# Design review: a minibinder for a LexA domain-containing protein

The target was a LexA repressor DNA-binding domain-containing protein from Sphingomonadales, possibly one domain of it: MSVSATSRQLDALRFIQGYQEVHGSSPTLTQISEGLDLRSRGGVHRLVTGLEERSLIRRAAAPARSIEICEAVALPRAPDGAPLFSVTPKGISP

The starting design was an 86-residue minibinder: SPPPSPEERKIQWIKMLIAIEKEIAKMGERGRAKEAIARVFEKLQKEEGISKKVAIEFWNKIMEAVSKSKSVDELIEKLKELRKQA

The two are predicted to dock like this:
């Protein structure tokens, strides 16, 4: 049985997915924090743990920093096709 | 298809700005401006037949306004200013 993700958890999932699409690798917790305009690593840790508990992501055994997306979500896109995954209103890039 | 005339491009620009102003006002301070603007672009590109090149030009001008704005009200004011200058 699935439990619905919170809005903030979906923001994190969209960021992790969009980051991986653009860069080919998992973002660090610091990069997730910056992408979501969060000021504390504790908040990012909670979001990632929540996604894991909901089976939306899992941690790969190697490399140690990798996050695997288990259930993909649709991403909004700029007119040039680039995915949008940061939440800041100042147009900080995906 | 041929590029839009200057008059057609101006009309497309004004329609885009009005739609974005409305969406940003509805979104509020807790919304995601860039994502909301992208949804307007997806809809209006289809409805108005706006070419990718023109849409990218519009997007870049609007993202500049977003980057210089610290609030929903400030962004709306910048968008209105762009519309008056059109």
């Amino acid at each position: 049985m699935s439990v619905s993700a919170t809005s903030r958890q979906l923001d994190a999932l969209r960021f992790i997915q969009g980051y991986q699409e653009v860069h080919g690798s998992s973002p660090t917790l610091t990069q997730i924090s910056e992408g979501l305009d969060l000021r504390s690593r504790g908040g990012v840790h909670r979001l990632v743990t929540g996604l894991e508990e909901r089976s939306l992501i899992r941690r790969a055994a190697a490399p140690a920093r990798s996050i695997e997306i288990c259930e993909a979500v649709a991403l909004p896109r700029a007119p040039d096709g680039a995915p949008l995954f940061s939440v800041t209103p100042k147009g900080i890039s995906p | 298809s041929p590029p839009p005339s200057p008059e057609e491009r101006k009309i497309q620009w004004i329609k885009m700005l009005i739609a974005i102003e409305k969406e940003i006002a509805k979104m509020g301070e807790r919304g995601r401006a860039k994502e909301a603007i992208a949804r307007v672009f997806e809809k209006l590109q289809k409805e108005e037949g706006i070419s990718k090149k023109v849409a990218i030009e519009f997007w870049n001008k609007i993202m500049e306004a977003v980057s210089k704005s610290k609030s929903v009200d400030e962004l709306i004011e910048k968008l209105k200013e762009l519309r008056k200058q059109a």

The site combined the target's helical residues D11 and R14 with a proline-rich loop stretch running from P76 toward the C-terminus. The binder faced it with helices 2 and 3 and the loop leading into helix 2. All structures and outcomes here came from computation rather than measurement. Each round modified the working design, the best one up to that point, and was compared with it.

## Round 1: R32->E

The binder's loop residue R32 formed a salt bridge with target D11, lay against target V87 and sat near the like charge of target R14. With R32->E introduced, predicted affinity fell, and the starting design stayed. The variant could not be placed reliably, probably because glutamate replaced attraction to target D11 with repulsion.

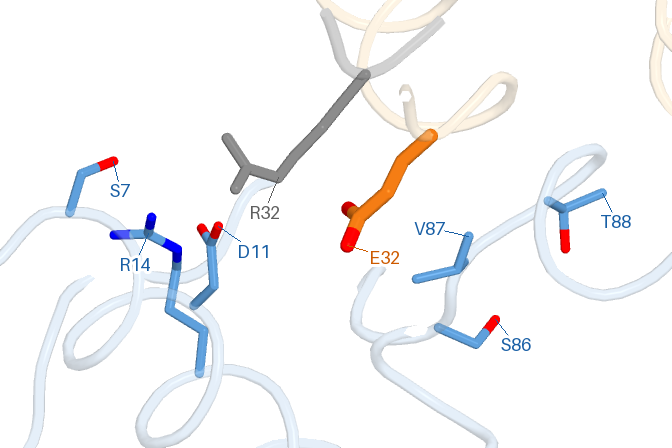
R32->E near target D11, R14 and V87, with the old side chain gray, the new one orange and target residues blue. Here and below, any dashes link polar atoms that lie close in one sampled model; the text counts only contacts that most of the models share.

## Round 2: S67->A, K70->N, L82->M

Binder residues S67 (helix 3), K70 (the following loop) and L82 (helix 4) had no consistent target contacts. The computed binding call for these substitutions was a large loss, and they were dropped. No dependable pose emerged, and the contacts did not explain why.

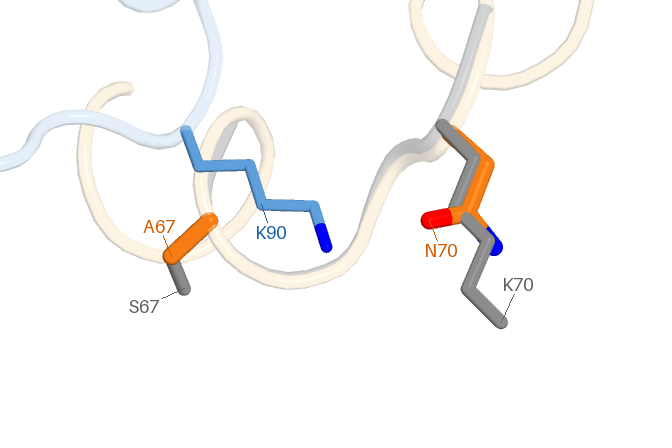
S67->A and K70->N near target K90, overlaid on the earlier pose.

## Round 3: K34->E, E48->G, S67->E

In binder helix 2, K34 rested on target L84, while E48, like S67 in helix 3, had no regular partner. For the binder carrying these substitutions, modelled association was disfavored relative to the working design. Its placement was uncertain. Charge reversal at the interface or a helix loosened by glycine could have been responsible.

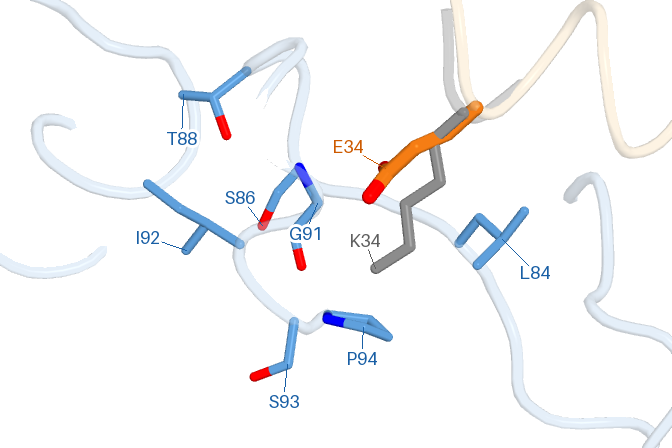
K34->E near target L84, T88 and S93, overlaid on the earlier pose.

## Round 4: R32->E, I56->R

Binder R32 paired with target D11, and I56 in helix 3 lay against target P79 and D80. The expected effect on affinity was detrimental, so the starting design remained. No reliable pose was found. Since R32->E had already lost alone, this said little about arginine at binder position 56.

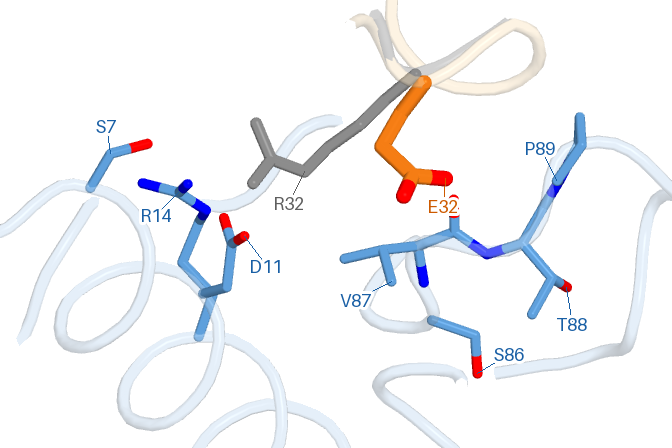
R32->E near target D11, R14 and V87, overlaid on the earlier pose.

## Round 5: R30->L, G31->N

Neither of these binder loop residues had a lasting target contact. With both substitutions introduced, predicted affinity rose, and the variant became the working design. The pose shifted and N31 grazed target V87, T88 and P89, while binder L30 had no settled partner. Replacing flexible glycine may have steadied the loop, though neither change was tested alone.

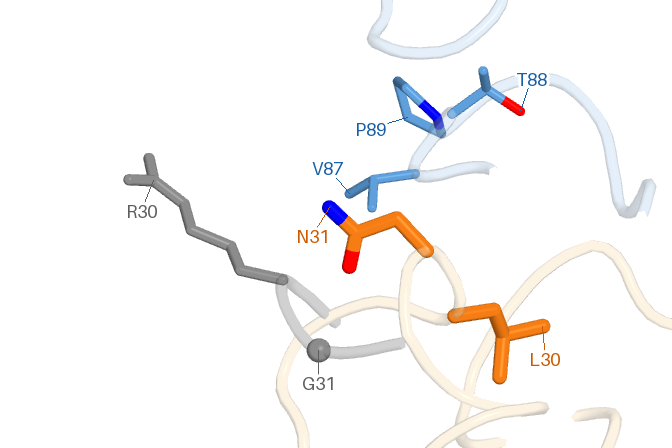
G31->N and R30->L near target V87, T88 and P89, with the old binder overlaid on the new pose.

## Round 6: E35->R

E35, in binder helix 2, leaned on target P76. The computed binding call for E35->R was a large gain, and it was carried forward.

Arginine kept that contact and formed a salt bridge with target D11, despite lying near target R14. Binder R32 gained a backbone-to-backbone hydrogen bond with target V87 and no longer sat close to R14. Giving the target's aspartate a second positive partner probably helped, as did the better-anchored loop.

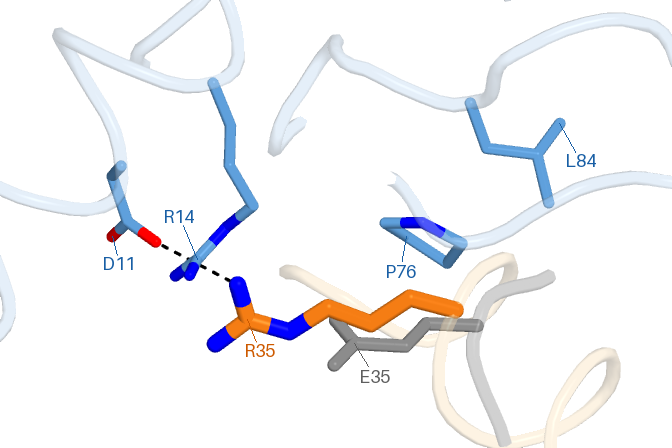
E35->R among target D11, R14, P76 and L84.

## Round 7: N31->V, Q45->I, S67->D

Binder N31 by now donated or accepted a hydrogen bond at target D37 and lay against target V87. Binder Q45 (helix 2) and S67 only brushed target P79 and K90, respectively. Modelled association of the variant was disfavored relative to the working design. V31 kept the nonpolar contact without the hydrogen bond, I45 lost its faint contact, and D67 stayed marginal. Valine's lack of a polar group was a plausible cause.

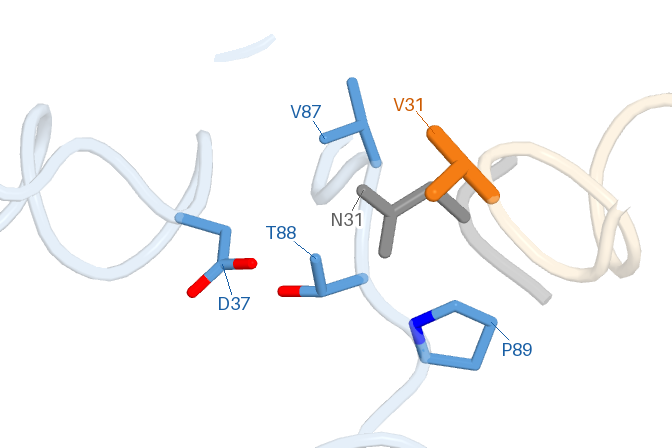
N31->V near target D37 and V87.

## Round 8: N31->I, K34->M, F41->L

Binder N31 engaged target D37 and V87, while binder K34 rested on target P89 and hydrogen-bonded to its backbone. F41, in binder helix 2, covered target P79. The expected effect on affinity was strongly detrimental, and the set was discarded.

In a shifted pose, I31 met target S86 and V87, M34 met target L84, and L41 stayed on target P79. Binder E29 paired with target R8 but approached the like-charged D11. Binder R32 bonded to target S7 and left target V87 entirely. The new contacts apparently could not replace the lost anchors.

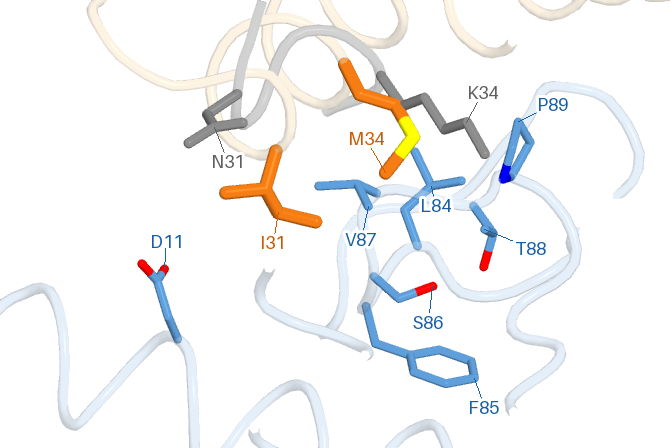
N31->I and K34->M near target L84, S86, V87 and P89.

## Round 9: R32->Y, K53->E, K70->N

Binder R32 held target D11 and V87, whereas binder K53 (helix 3) and K70 had no regular partners. With these substitutions introduced, predicted affinity rose, and all three entered the working design.

Y32 hydrogen-bonded to target D11, packed against it and target V87, and preserved the backbone bond. N70 hydrogen-bonded to target K90, binder N31 gained packing with target D37, and E53 stayed unengaged. Tyrosine may have suited this spot by offering both a hydroxyl and a broad ring, and asparagine removed a positive charge near target K90. Their contributions could not be separated.

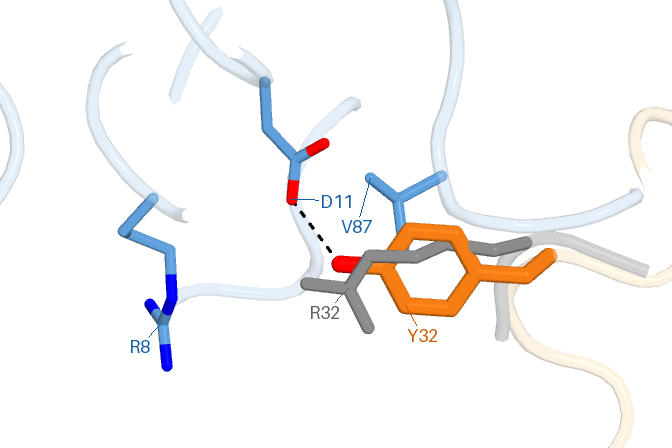
R32->Y beside target R8, D11 and V87.

## Round 10: K34->E, S69->A

Binder K34 lay on target P89, and the binder's loop residue S69 made a backbone hydrogen bond to target K90. The computed binding call was a loss, and neither change was kept. A69 retained its bond, but E34 only skimmed target L84 and P89. Losing the packing of lysine's long side chain seemed the likelier cause.

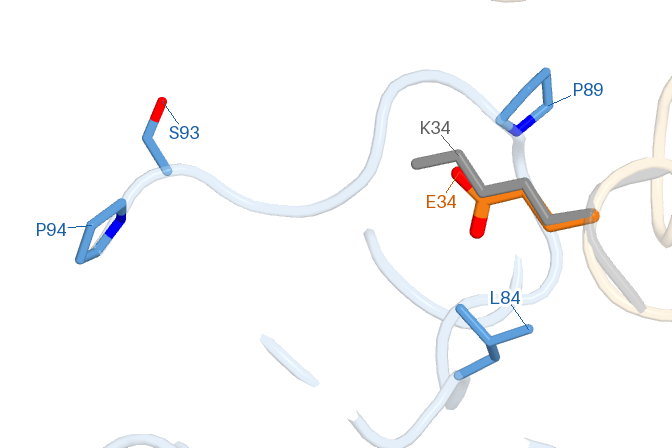
K34->E near target L84, P89, S93 and P94.

## Round 11: N31->S, K34->E

Binder N31 contacted target D37 and V87, and binder K34 contacted target P89. For this variant, modelled association was strongly disfavored relative to the working design. Both new residues formed backbone hydrogen bonds with target T88 instead. Binder L30 left target P89, while binder K52 settled against target D80. Bonds to the threonine appeared a poor trade for the earlier contacts.

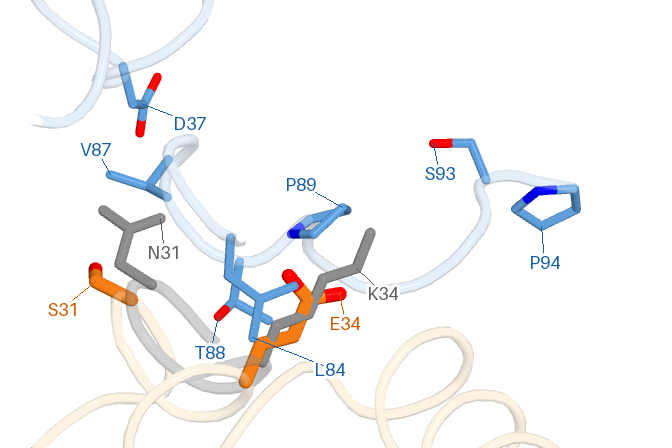
N31->S and K34->E near target D37, V87, T88 and P89.

## Round 12: N31->R, R35->E

Binder N31 hydrogen-bonded to target D37, and binder R35 paired with target D11. The expected effect on affinity was strongly detrimental, and both changes were dropped. R31 formed its own salt bridge with target D11 but approached target R8. E35 kept only target P76, and binder Y32 lost its backbone bond. Together with round 6, this suggested that the position of the positive charge mattered.

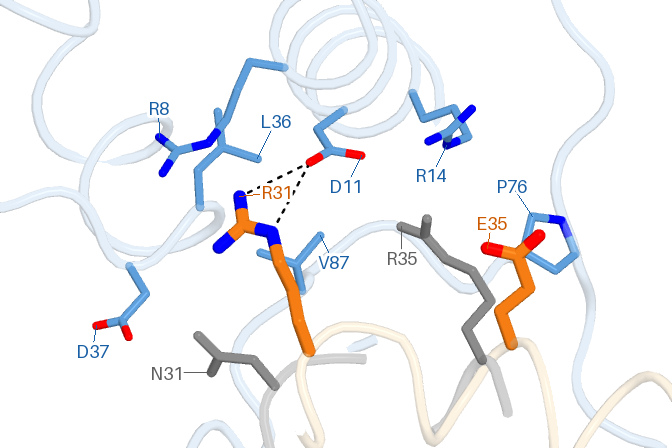
N31->R and R35->E near target R8, D11, D37 and P76.

## Round 13: N31->G, A38->L

Binder N31 spanned target D37 and V87, while A38 in binder helix 2 lightly touched target R77 and L84. With the pair introduced, predicted affinity fell sharply, and the working design stood. No trustworthy pose resulted. Glycine removed the bonding side chain, and leucine may have been too bulky for alanine's space.

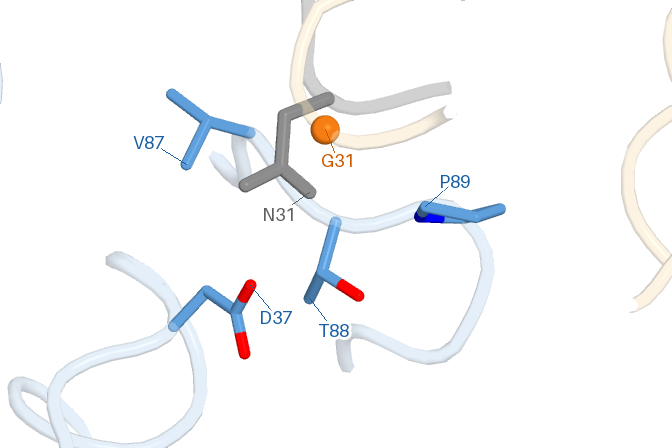
N31->G near target D37 and V87.

## Round 14: V66->N, S69->D

V66, in binder helix 3, grazed target P89 and K90, and the backbone of binder S69 bonded to that lysine. The computed binding call was a large loss, and the pair was set aside.

N66 brushed target P89, and D69 lost the bond without forming a salt bridge. Binder N31 and K34 lost their packing against target D37 and P89, respectively, although K34 reached the backbone of target S93. Changes at the rim seemed to have disturbed contacts farther in.

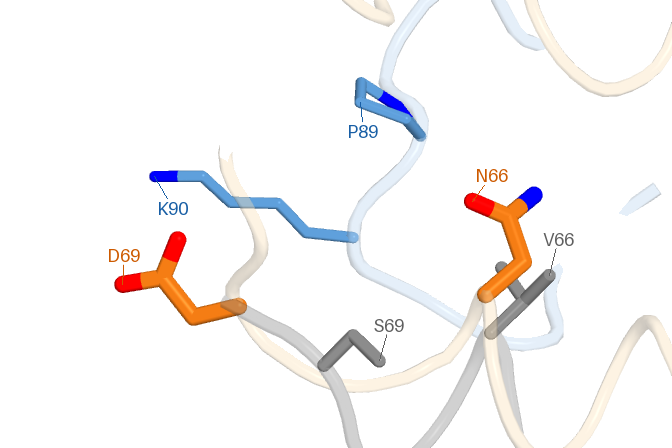
S69->D and V66->N near target P89 and K90.

## Round 15: K52->W

K52, in binder helix 3, made only glancing contact with target P79 and D80. For the binder carrying K52->W, modelled association was strongly disfavored relative to the working design. The complex had no well-defined pose. The rigid ring may have crowded the target loop, or the lost charge may have mattered near target D80.

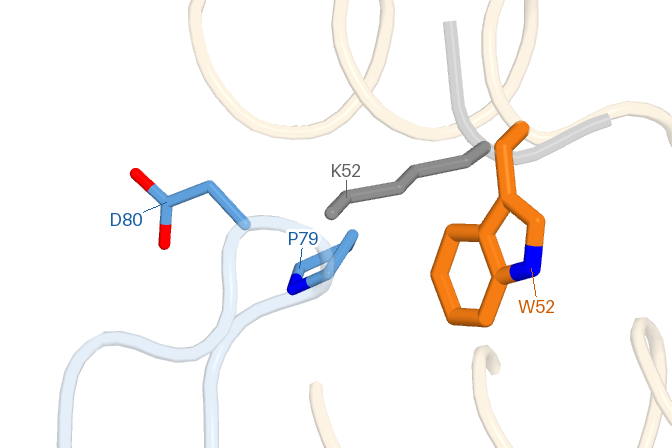
K52->W near target P79 and D80, overlaid on the earlier pose.

## Round 16: L30->F, F41->E, I56->L

Binder L30 rested on target P89, F41 on target P79, and I56 on target P79 and D80. The expected effect on affinity was strongly detrimental, and nothing was kept. F30 and L56 retained their partners, but E41 hardly reached target P79, and binder Y32 lost its backbone bond. Replacing an aromatic ring with a charge beside nonpolar proline was the most plausible cause.

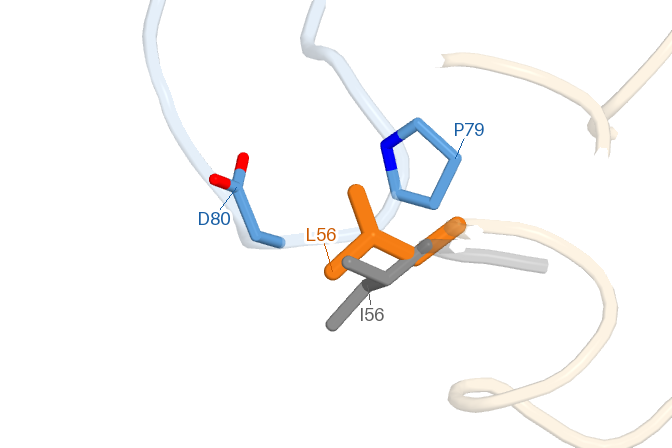
I56->L beside target P79 and D80.

## Round 17: L30->I, Y32->K, N70->Q

Binder L30 touched target P89, Y32 held target D11 and V87, and N70 bonded to target K90. With these substitutions introduced, predicted affinity fell steeply, leaving the working design unchanged.

I30 kept its contact, and K32 formed a salt bridge with target D11 but lacked the backbone bond to target V87. Q70 disengaged, binder N31 left target D37, and binder K34 traded target P89 for backbone bonds to target G91 and S93. Charge pairing apparently could not offset this rearrangement.

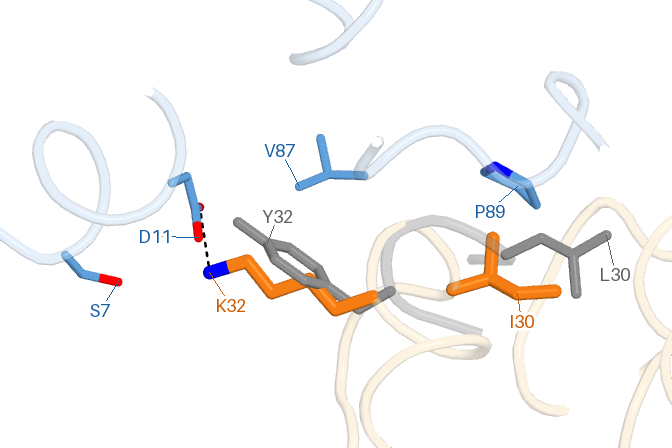
Y32->K and L30->I near target D11, V87 and P89.

## What this target wants

The best design came from round 9 and carried R30->L, G31->N, R32->Y, E35->R, K53->E and K70->N. Its interface was confidently modelled, and its predicted binding was far better than that of the start.

Its sequence was: SPPPSPEERKIQWIKMLIAIEKEIAKMGELNYAKRAIARVFEKLQKEEGISKEVAIEFWNKIMEAVSKSNSVDELIEKLKELRKQA

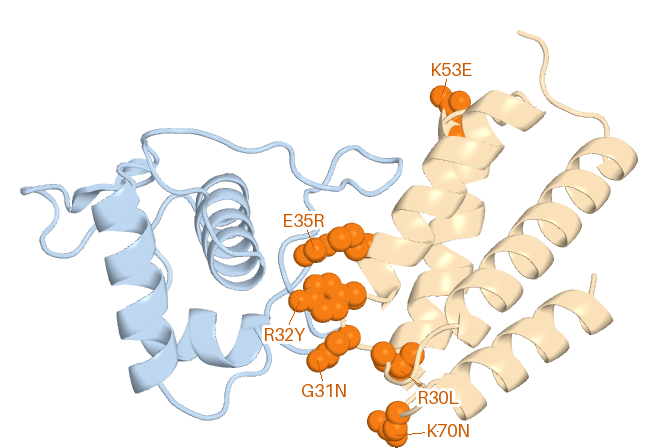
The final complex, with the target pale blue, the binder pale orange and side chains that differ from the start as orange spheres.

The predictions favored arginine at binder position 35, paired with target D11; this was the only gain traced to a single substitution. Nearby, they favored tyrosine at 32 against target D11 and V87, and asparagine at 31 for target D37. Glutamate at 32 or 35 was disfavored. Every replacement of binder N31 or K34 also lost, though always alongside other changes.

Around the target's prolines, the favored design offered nonpolar surface. Binder F41, A55, I56 and W59 surrounded target P79, although A55 and W59 were never varied. Binder L30 and the long side chain of K34 met target P89, while the binder's S69 backbone and N70 hydrogen-bonded to target K90.

The predictions argued against tryptophan at binder position 52 and, less directly, against acidic residues at 34, 41 or 69. They favored preserving the backbone bond to target V87 and treating even lightly touching positions with care, since new salt bridges did not rescue variants that lost that bond, and marginal contacts did not mark a position as free to change.